The binder covered a largely helical surface of a DinB family protein from Bacillaceae, where histidines and aromatic side chains lie beside a loop bearing leucine, glycine and lysine. All structures and changes in binding described here were computed, and none was measured.

The target sequence, possibly one domain of the protein, was: MNVIKQFGLIAAYLEELKIVENDELFFKPIGLGKWSSAAIVAHLYFWDQYIQNDRLPLMLKLDSLPRGEVDVQEINNEAETFAHSGFSKNELIDKFISNRRNLIEVLGIVDLQKGFSIGEHNFTIEKYFEGMVEHDAHHMKQIKAIIN

The starting design, a 94-residue minibinder, was: SNEEEIEKIIEILKRLIEIAEEILKKGENVAESFRSNEEADNLVDELIEKIYKYLKEDEEIMKILKEFNSVYEAPESLNDELLEILKELLEKVQ

Co-folded model of the target and the binder:
């Protein structure tokens, strides 16, 4: 399965989750000291926006990228706050899916073999998004463990 | 007792550091590899739970744990970033 198709898998899973009666469980932490499923979805949404807006244009333009200037804790904290600010489960899922589909469309028209580096590490756009697919799988596992 | 649980936390931290050093020898990313390694991922879950249960009043440890979790869950990190945080956490718990 190519990376673009794999990058759509979590959106497909979350679309199916919209019809499951699990709203209360969706907003509870998945474990002590951990995020809720809602916070995980918002986390994916915020990071997709960051990657689409701040990283992908540089990957296409440059051969050597600076490290991201974003404060990782700040993005994650803002996503958690956003998730618990009054949106429904389906509103959060729809926001993520809509934005993820836009990013997938962009990936469909760029050169996935375009190379670049971040520090000492070499990537192609394909390899970078293979990492994002593994990140998606991690979070999908976390949500499935609680919600199914 | 709390001291027995703290010793378990130390054991988890040492095991995670050992796994992370093996990952770095291969030139791989620690956070990414932990997430796909069942033993490491389970130990991360246990670590967070135990620190939250038994060390939550230690503001410095909780700050480091939050940094750890943010890097672990983020889609982009430096290869050794998580290892450096684990070492800091072990030093503070000991």
């Amino acid at each position: 399965m190519n990376v673009i198709k794999q990058f759509g898998l979590i959106a497909a899973y979350l679309e199916e989750l919209k019809i499951v009666e699990n709203d209360e469980l969706f907003f509870k932490p998945i474990g002590l000291g951990k995020w809720s499923s809602a916070a995980i979805v918002a986390h994916l949404y915020f990071w997709d926006q960051y990657i689409q807006n701040d990283r992908l244009p540089l990957m296409l333009k440059l051969d050597s990228l600076p490290r991201g200037e974003v404060d990782v804790q700040e993005i994650n904290n803002e996503a958690e706050t956003f998730a618990h600010s009054g949106f429904s489960k389906n509103e959060l899922i729809d926001k993520f899916i809509s934005n993820r589909r836009n990013l997938i469309e962009v990936l469909g028209i760029v050169d996935l073999q375009k190379g670049f580096s971040i520090g000492e590490h070499n990537f192609t756009i394909e390899k970078y998004f293979e990492g994002m697919v593994e990140h998606d799988a991690h979070h999908m596992k976390q949500i499935k463990a609680i919600i199914n | 007792s709390n001291e027995e649980e703290i010793e378990k936390i130390i054991e988890i931290l040492k095991r995670l550091i050992e796994i992370a050093e093996e990952i770095l020898k291969k030139g791989e990313n620690v956070a990414e590899s932990f997430r796909s390694n069942e033993e490491a991922d389970n130990l991360v879950d246990e670590l967070i739970e135990k620190i939250y249960k038994y060390l939550k009043e230690d503001e410095e440890i909780m700050k480091i744990l939050k940094e750890f979790n943010s890097v672990y869950e983020a889609p982009e990190s430096l290869n050794d970033e998580l290892l450096e945080i684990l070492k800091e956490l072990l030093e503070k718990v000991q």

Each variant was made from, and compared with, the best design so far, termed the baseline. Substituted residues belong to the binder, and their contact partners to the target.

The first variant combined E73I, A74L, E76V and L78I. E73, in helix 4, had packed against target W35 and H139 and hydrogen-bonded to H43, H135, H138, H139 and Q142. In the following loop, A74 had touched W47, E76 had engaged R55 and Y128, and L78 had rested on R67. According to the model, these substitutions probably lowered affinity greatly. No reliable pose emerged, and no single substitution could be blamed.

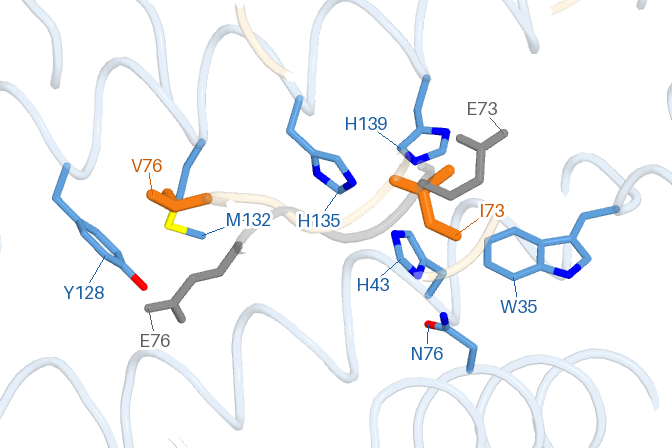
E73I and E76V near target W35, H43, Y128, H135 and H139, with old side chains gray, new ones orange and target residues blue. In every panel, a dashed line is a polar contact in that particular model; only those that persist from model to model count as bonds in the text.

D45N altered a helix 3 aspartate that formed a salt bridge with target K34. The binder was now predicted to bind more readily, and this variant became the baseline. The asparagine hydrogen-bonded to the same lysine, an exchange that did not by itself explain the gain.

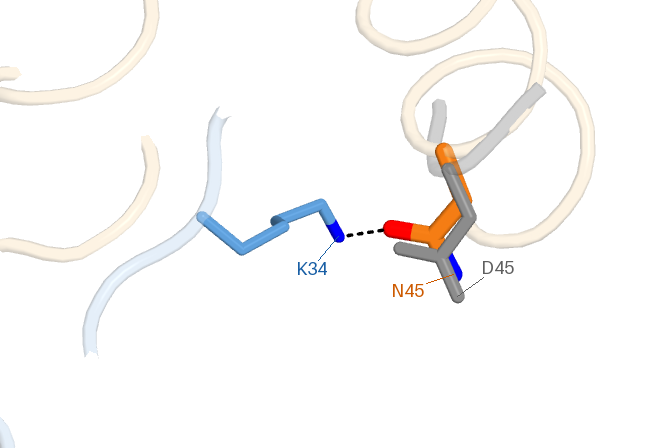
D45N beside target K34.

Y52F removed the hydroxyl from a helix 3 tyrosine lying against target L32 and G33. Predicted affinity held steady, and the baseline was retained. Phenylalanine made the same contacts, suggesting that the ring sufficed.

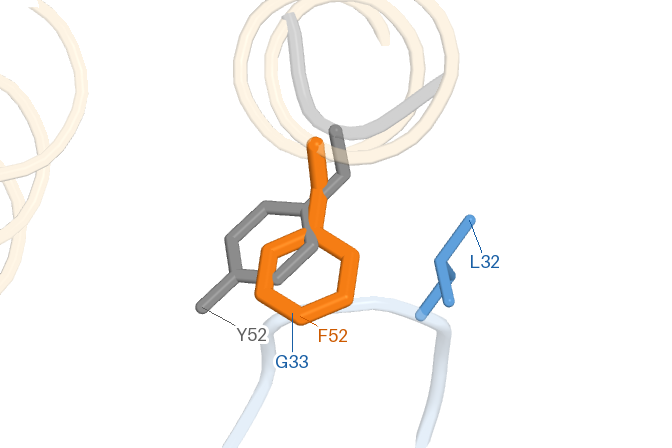
Y52F with target L32 and G33.

V71Y enlarged a helix 4 residue that only grazed target V72. In the model, this probably left affinity unaltered, and it was not adopted. The tyrosine packed against V72, apparently to little benefit.

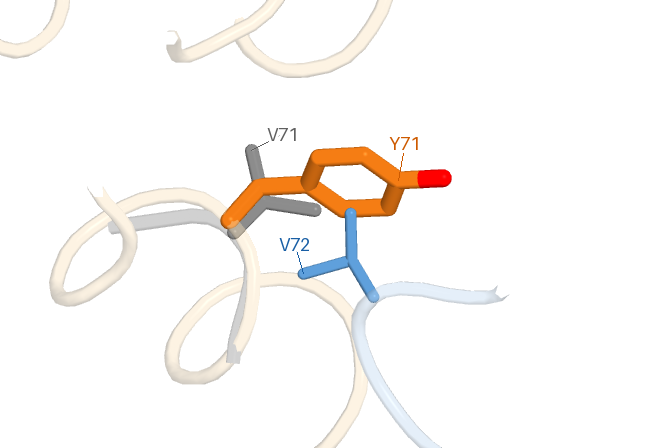
V71Y beside target V72.

E49L replaced a helix 3 glutamate resting on target L32. The resulting binder was expected to bind less readily and was set aside. Leucine still touched L32, so the contacts left the decline unexplained.

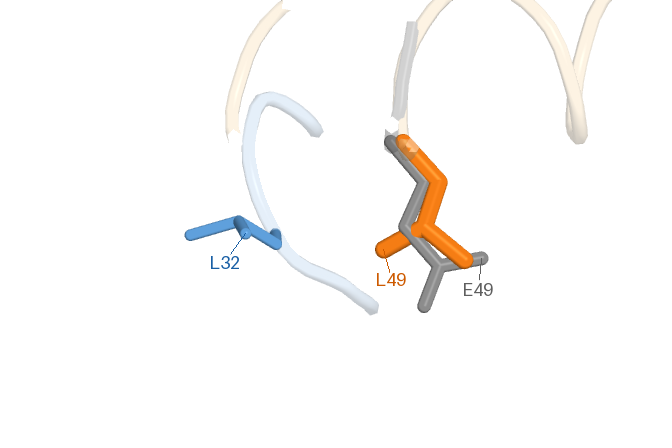
E49L beside target L32.

E73G removed the side chain lying against target W35 and H139. Computed affinity declined sharply, and the baseline stood. Backbone hydrogen bonds to H43 and H135 survived, but the packing and the bonds to H138, H139 and Q142 disappeared. New packing of binder N45 on K34 evidently could not compensate.

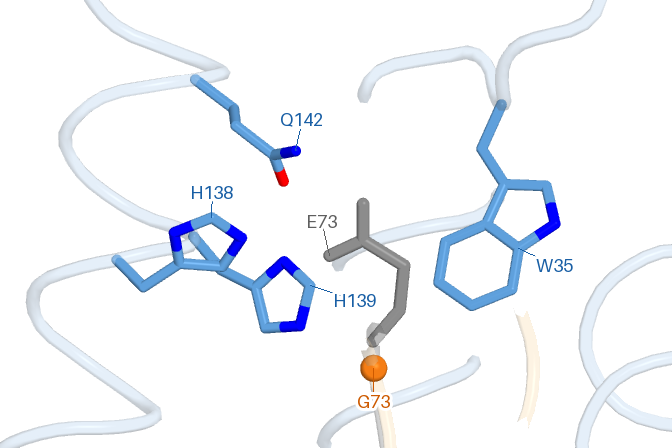
E73G with target W35, H138, H139 and Q142.

N79P changed a loop residue that, in this baseline, merely brushed target R67 and H121. The model indicated essentially unchanged affinity, and asparagine was kept. Proline packed against H121, a contact that seemed to contribute little.

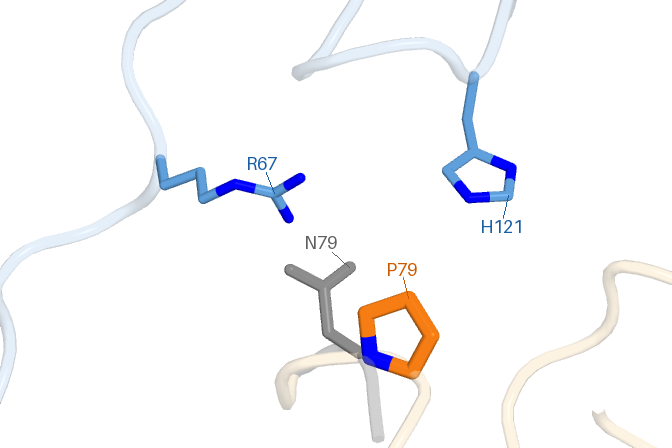
N79P with target R67 and H121.

R35D, I48V, E67S and E76L were introduced together. R35, in helix 2, had rested on target H138, I48 on G33 and K34, and E67 lightly on Q73, while E76 had formed a salt bridge with R55 and a hydrogen bond with Y128. The binder was predicted to bind far less readily and was discarded. D35 and S67 kept similar contacts, V48 scarcely reached the target loop, and L76 packed on W47 and Y128 without the polar bonds. Either of the latter changes might have contributed.

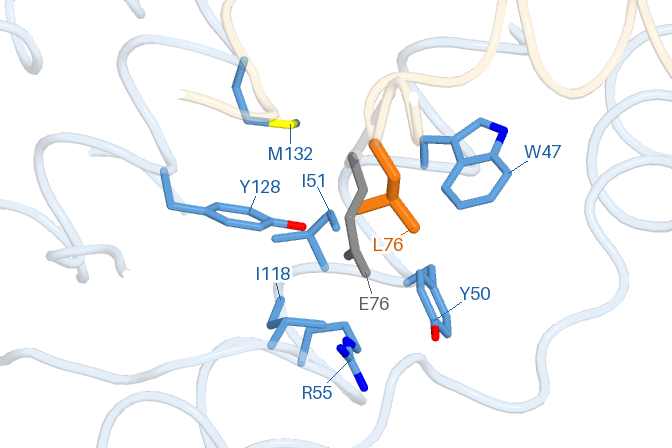
E76L with target W47, Y50, R55, Y128 and M132.

N79I revisited the asparagine at the margin of target R67 and H121. Modelled affinity remained about level, leaving the baseline in place. Isoleucine made no persistent contact, which, together with the proline result, suggested a tolerant position.

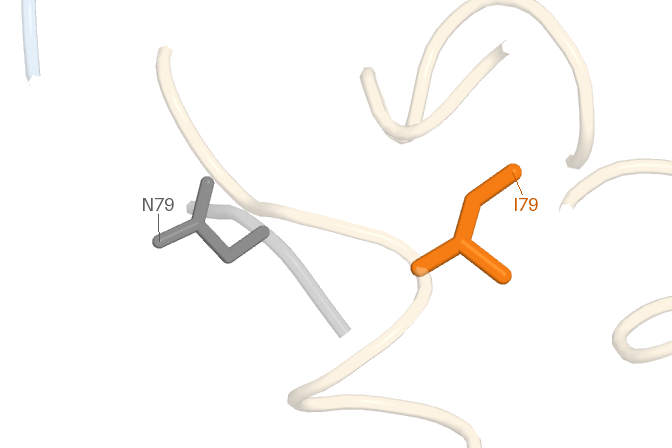
N79I, with the old binder laid onto the new pose and no target residue close enough to be drawn.

E73K reversed the charge of the glutamate bonded to target H138 and Q142. By the model's estimate, affinity fell steeply, and the variant was rejected. Lysine preserved the packing on W35 and H139 but not the side-chain hydrogen bonds, presumably because it cannot accept them. Binder N45 and I48 also lost their contacts with K34, which paired with binder E49 instead.

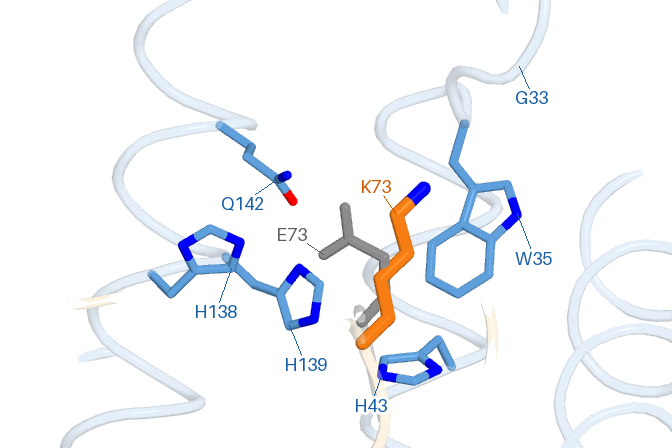
E73K with target W35, H43, H138, H139 and Q142.

E32Y replaced a helix 2 glutamate lying close to the like charge of target E134. The binder was expected to bind less readily, so the substitution was dropped. Tyrosine packed on G131, and binder L78 gained contacts with I118 and F123. Removing the repulsion was apparently insufficient, perhaps because the ring fitted poorly.

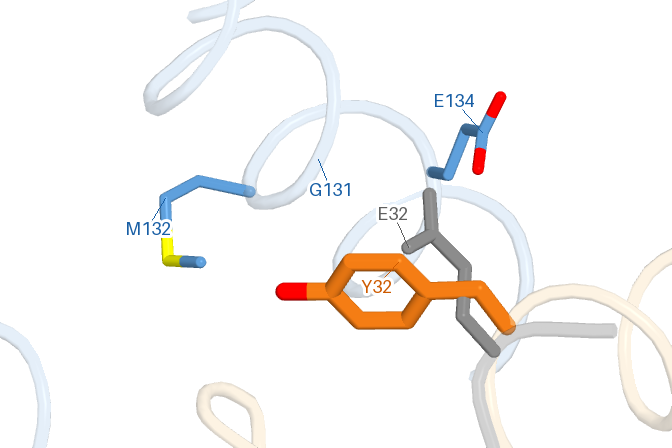
E32Y with target G131, M132 and E134.

Another variant combined E32D, I48F, E73Q and S77P. E32 had neighboured target E134, I48 had covered G33 and K34, E73 had engaged the histidines and Q142, and S77 had lacked a stable partner. Predicted affinity declined greatly, and none was retained. D32 made no lasting contact, F48 touched only K34, and P77 reached F123. Q73 kept the hydrogen bond to H138 but lost those to H139 and Q142, a plausible but unisolated cause.

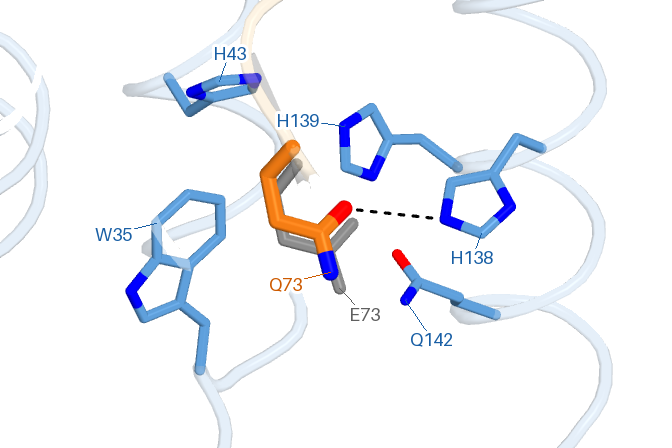
E73Q with target W35, H43, H138, H139 and Q142.

E32K reversed the charge next to target E134. According to the model, this probably raised affinity, and it joined D45N in the baseline. Lysine touched G131 and E134 only lightly, and binder A74 lost its packing on W47. Since tyrosine had not helped, the gain may have reflected a flexible, positive side chain near the acid, which can attract it without close contact.

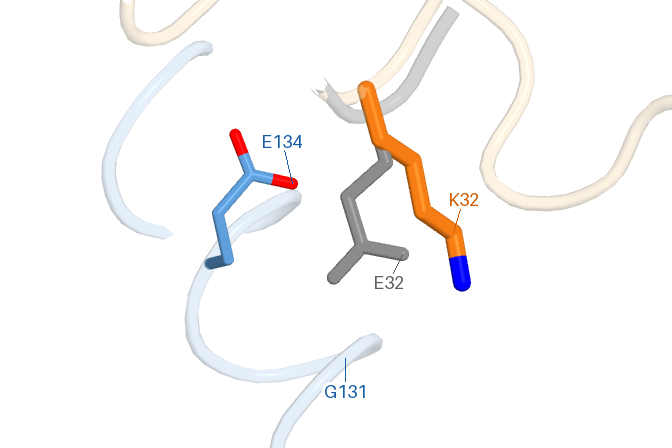
E32K with target G131 and E134.

E73R replaced the glutamate among the target histidines, which now also formed a salt bridge with K34. The binder was predicted to bind far less readily, and glutamate was kept. Arginine packed on W35 and H139 but lost the salt bridge and side-chain hydrogen bonds, while binder N45, I48 and E49 lost contacts with the target loop. As with lysine, length apparently could not replace a carboxylate.

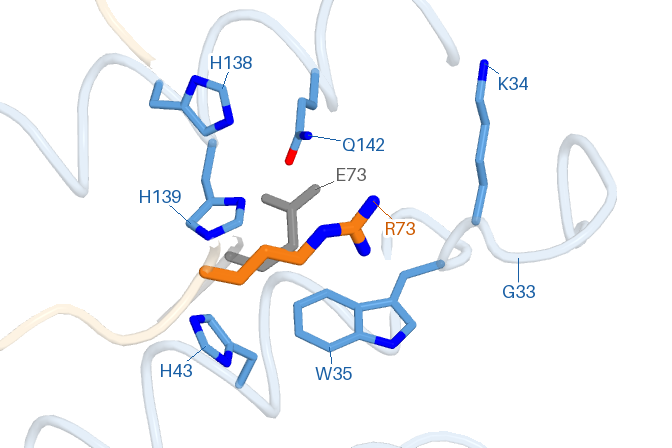
E73R with target K34, W35, H43, H138, H139 and Q142.

I48R placed a charge where helix 3 packed against target G33 and K34. Computed affinity dropped sharply, and the baseline was unchanged. Arginine hardly reached K34, binder E49 left L32, and the salt bridge from binder E73 to K34 disappeared. Lost nonpolar packing and repulsion from the lysine were likely causes.

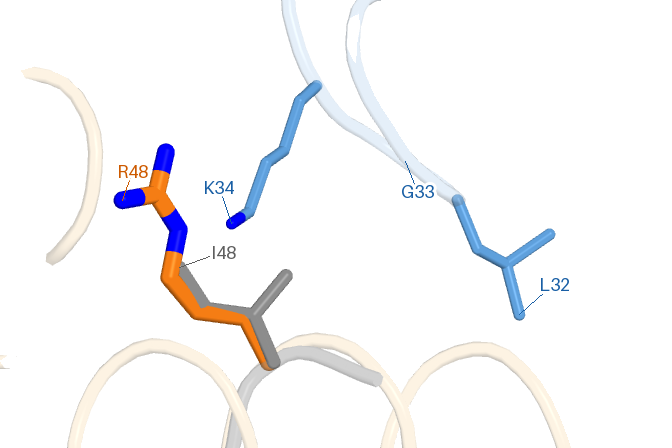
I48R with target L32, G33 and K34.

Y52F and V71Y were then combined with L78P and E84K. Y52 had lain on target L32 and G33, V71 had grazed V72, L78 had rested on R67, and E84, in helix 5, had made no sustained contact. The model indicated higher affinity, and all four entered the baseline. F52 kept its contacts and Y71 packed on V72, whereas P78 and K84 had no steady partner and binder R35 lost a salt bridge with E134. Y52F and V71Y had each been neutral on an earlier baseline, and the contacts did not reveal the source of the gain.

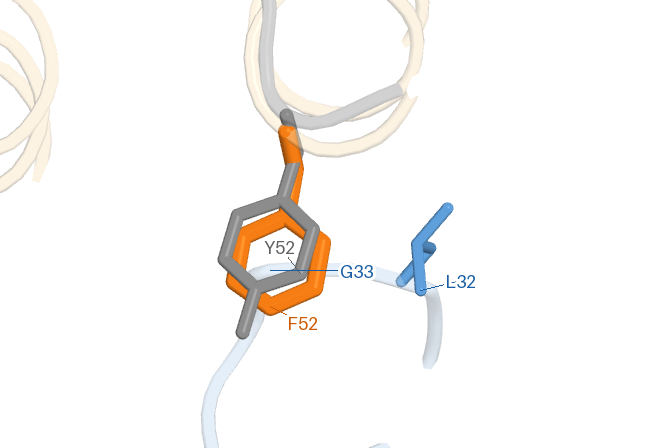
Y52F with target L32 and G33.

R35L, K53G, E67A and E76R altered residues that contacted, respectively, target H138, L32, Q73, and both R55 and Y128. This binder was expected to bind far less readily and was not carried forward. L35 still packed on H138, but G53 and A67 scarcely reached their partners, and R76 kept only its packing on Y128. Placing a positive charge near R55 may have contributed, although the substitutions were not separated.

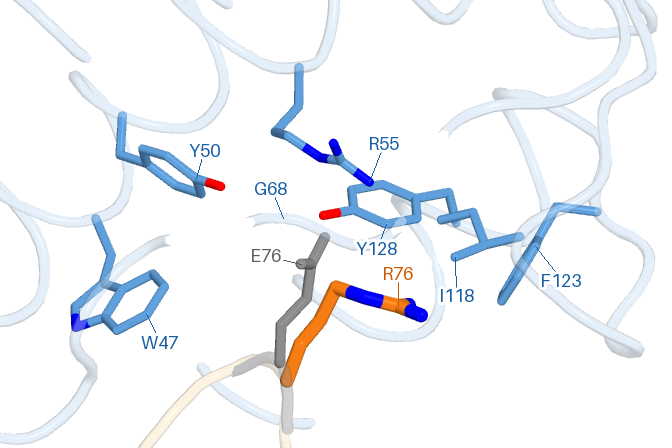
E76R with target W47, Y50, R55, F123 and Y128.

The best design overall carried E32K, D45N, Y52F, V71Y, L78P and E84K. It had a confidently modelled interface and was predicted to bind far better than the starting design.

Its sequence was: SNEEEIEKIIEILKRLIEIAEEILKKGENVAKSFRSNEEADNLVNELIEKIFKYLKEDEEIMKILKEFNSYYEAPESPNDELLKILKELLEKVQ

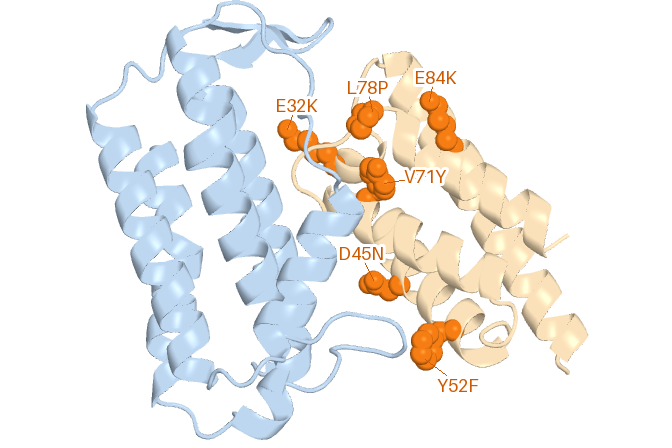
The final complex, with the target pale blue, the binder pale orange and side chains differing from the start as orange spheres.

The predictions favored, above all, glutamate at binder position 73, lying against target W35 and H139 and bonding to K34, H138 and Q142. Glycine, lysine and arginine were each strongly disfavored there. Binder A74 and P75 covered target W47 but were never changed alone. Glutamate at 76 complemented target R55 and Y128, and every variant replacing it fared much worse in the model, though always alongside other substitutions.

Along the target loop from L32 to K34, the predictions favored neutral asparagine over aspartate at binder position 45, nonpolar isoleucine over arginine at 48, and glutamate over leucine at 49, with either tyrosine or phenylalanine at 52. Near target E134, they preferred lysine at binder position 32 to glutamate or tyrosine, while positions 71 and 79 tolerated the replacements tried. The changes they most clearly argued against were removing the carboxylate from among the target histidines and bringing a positive charge against target K34.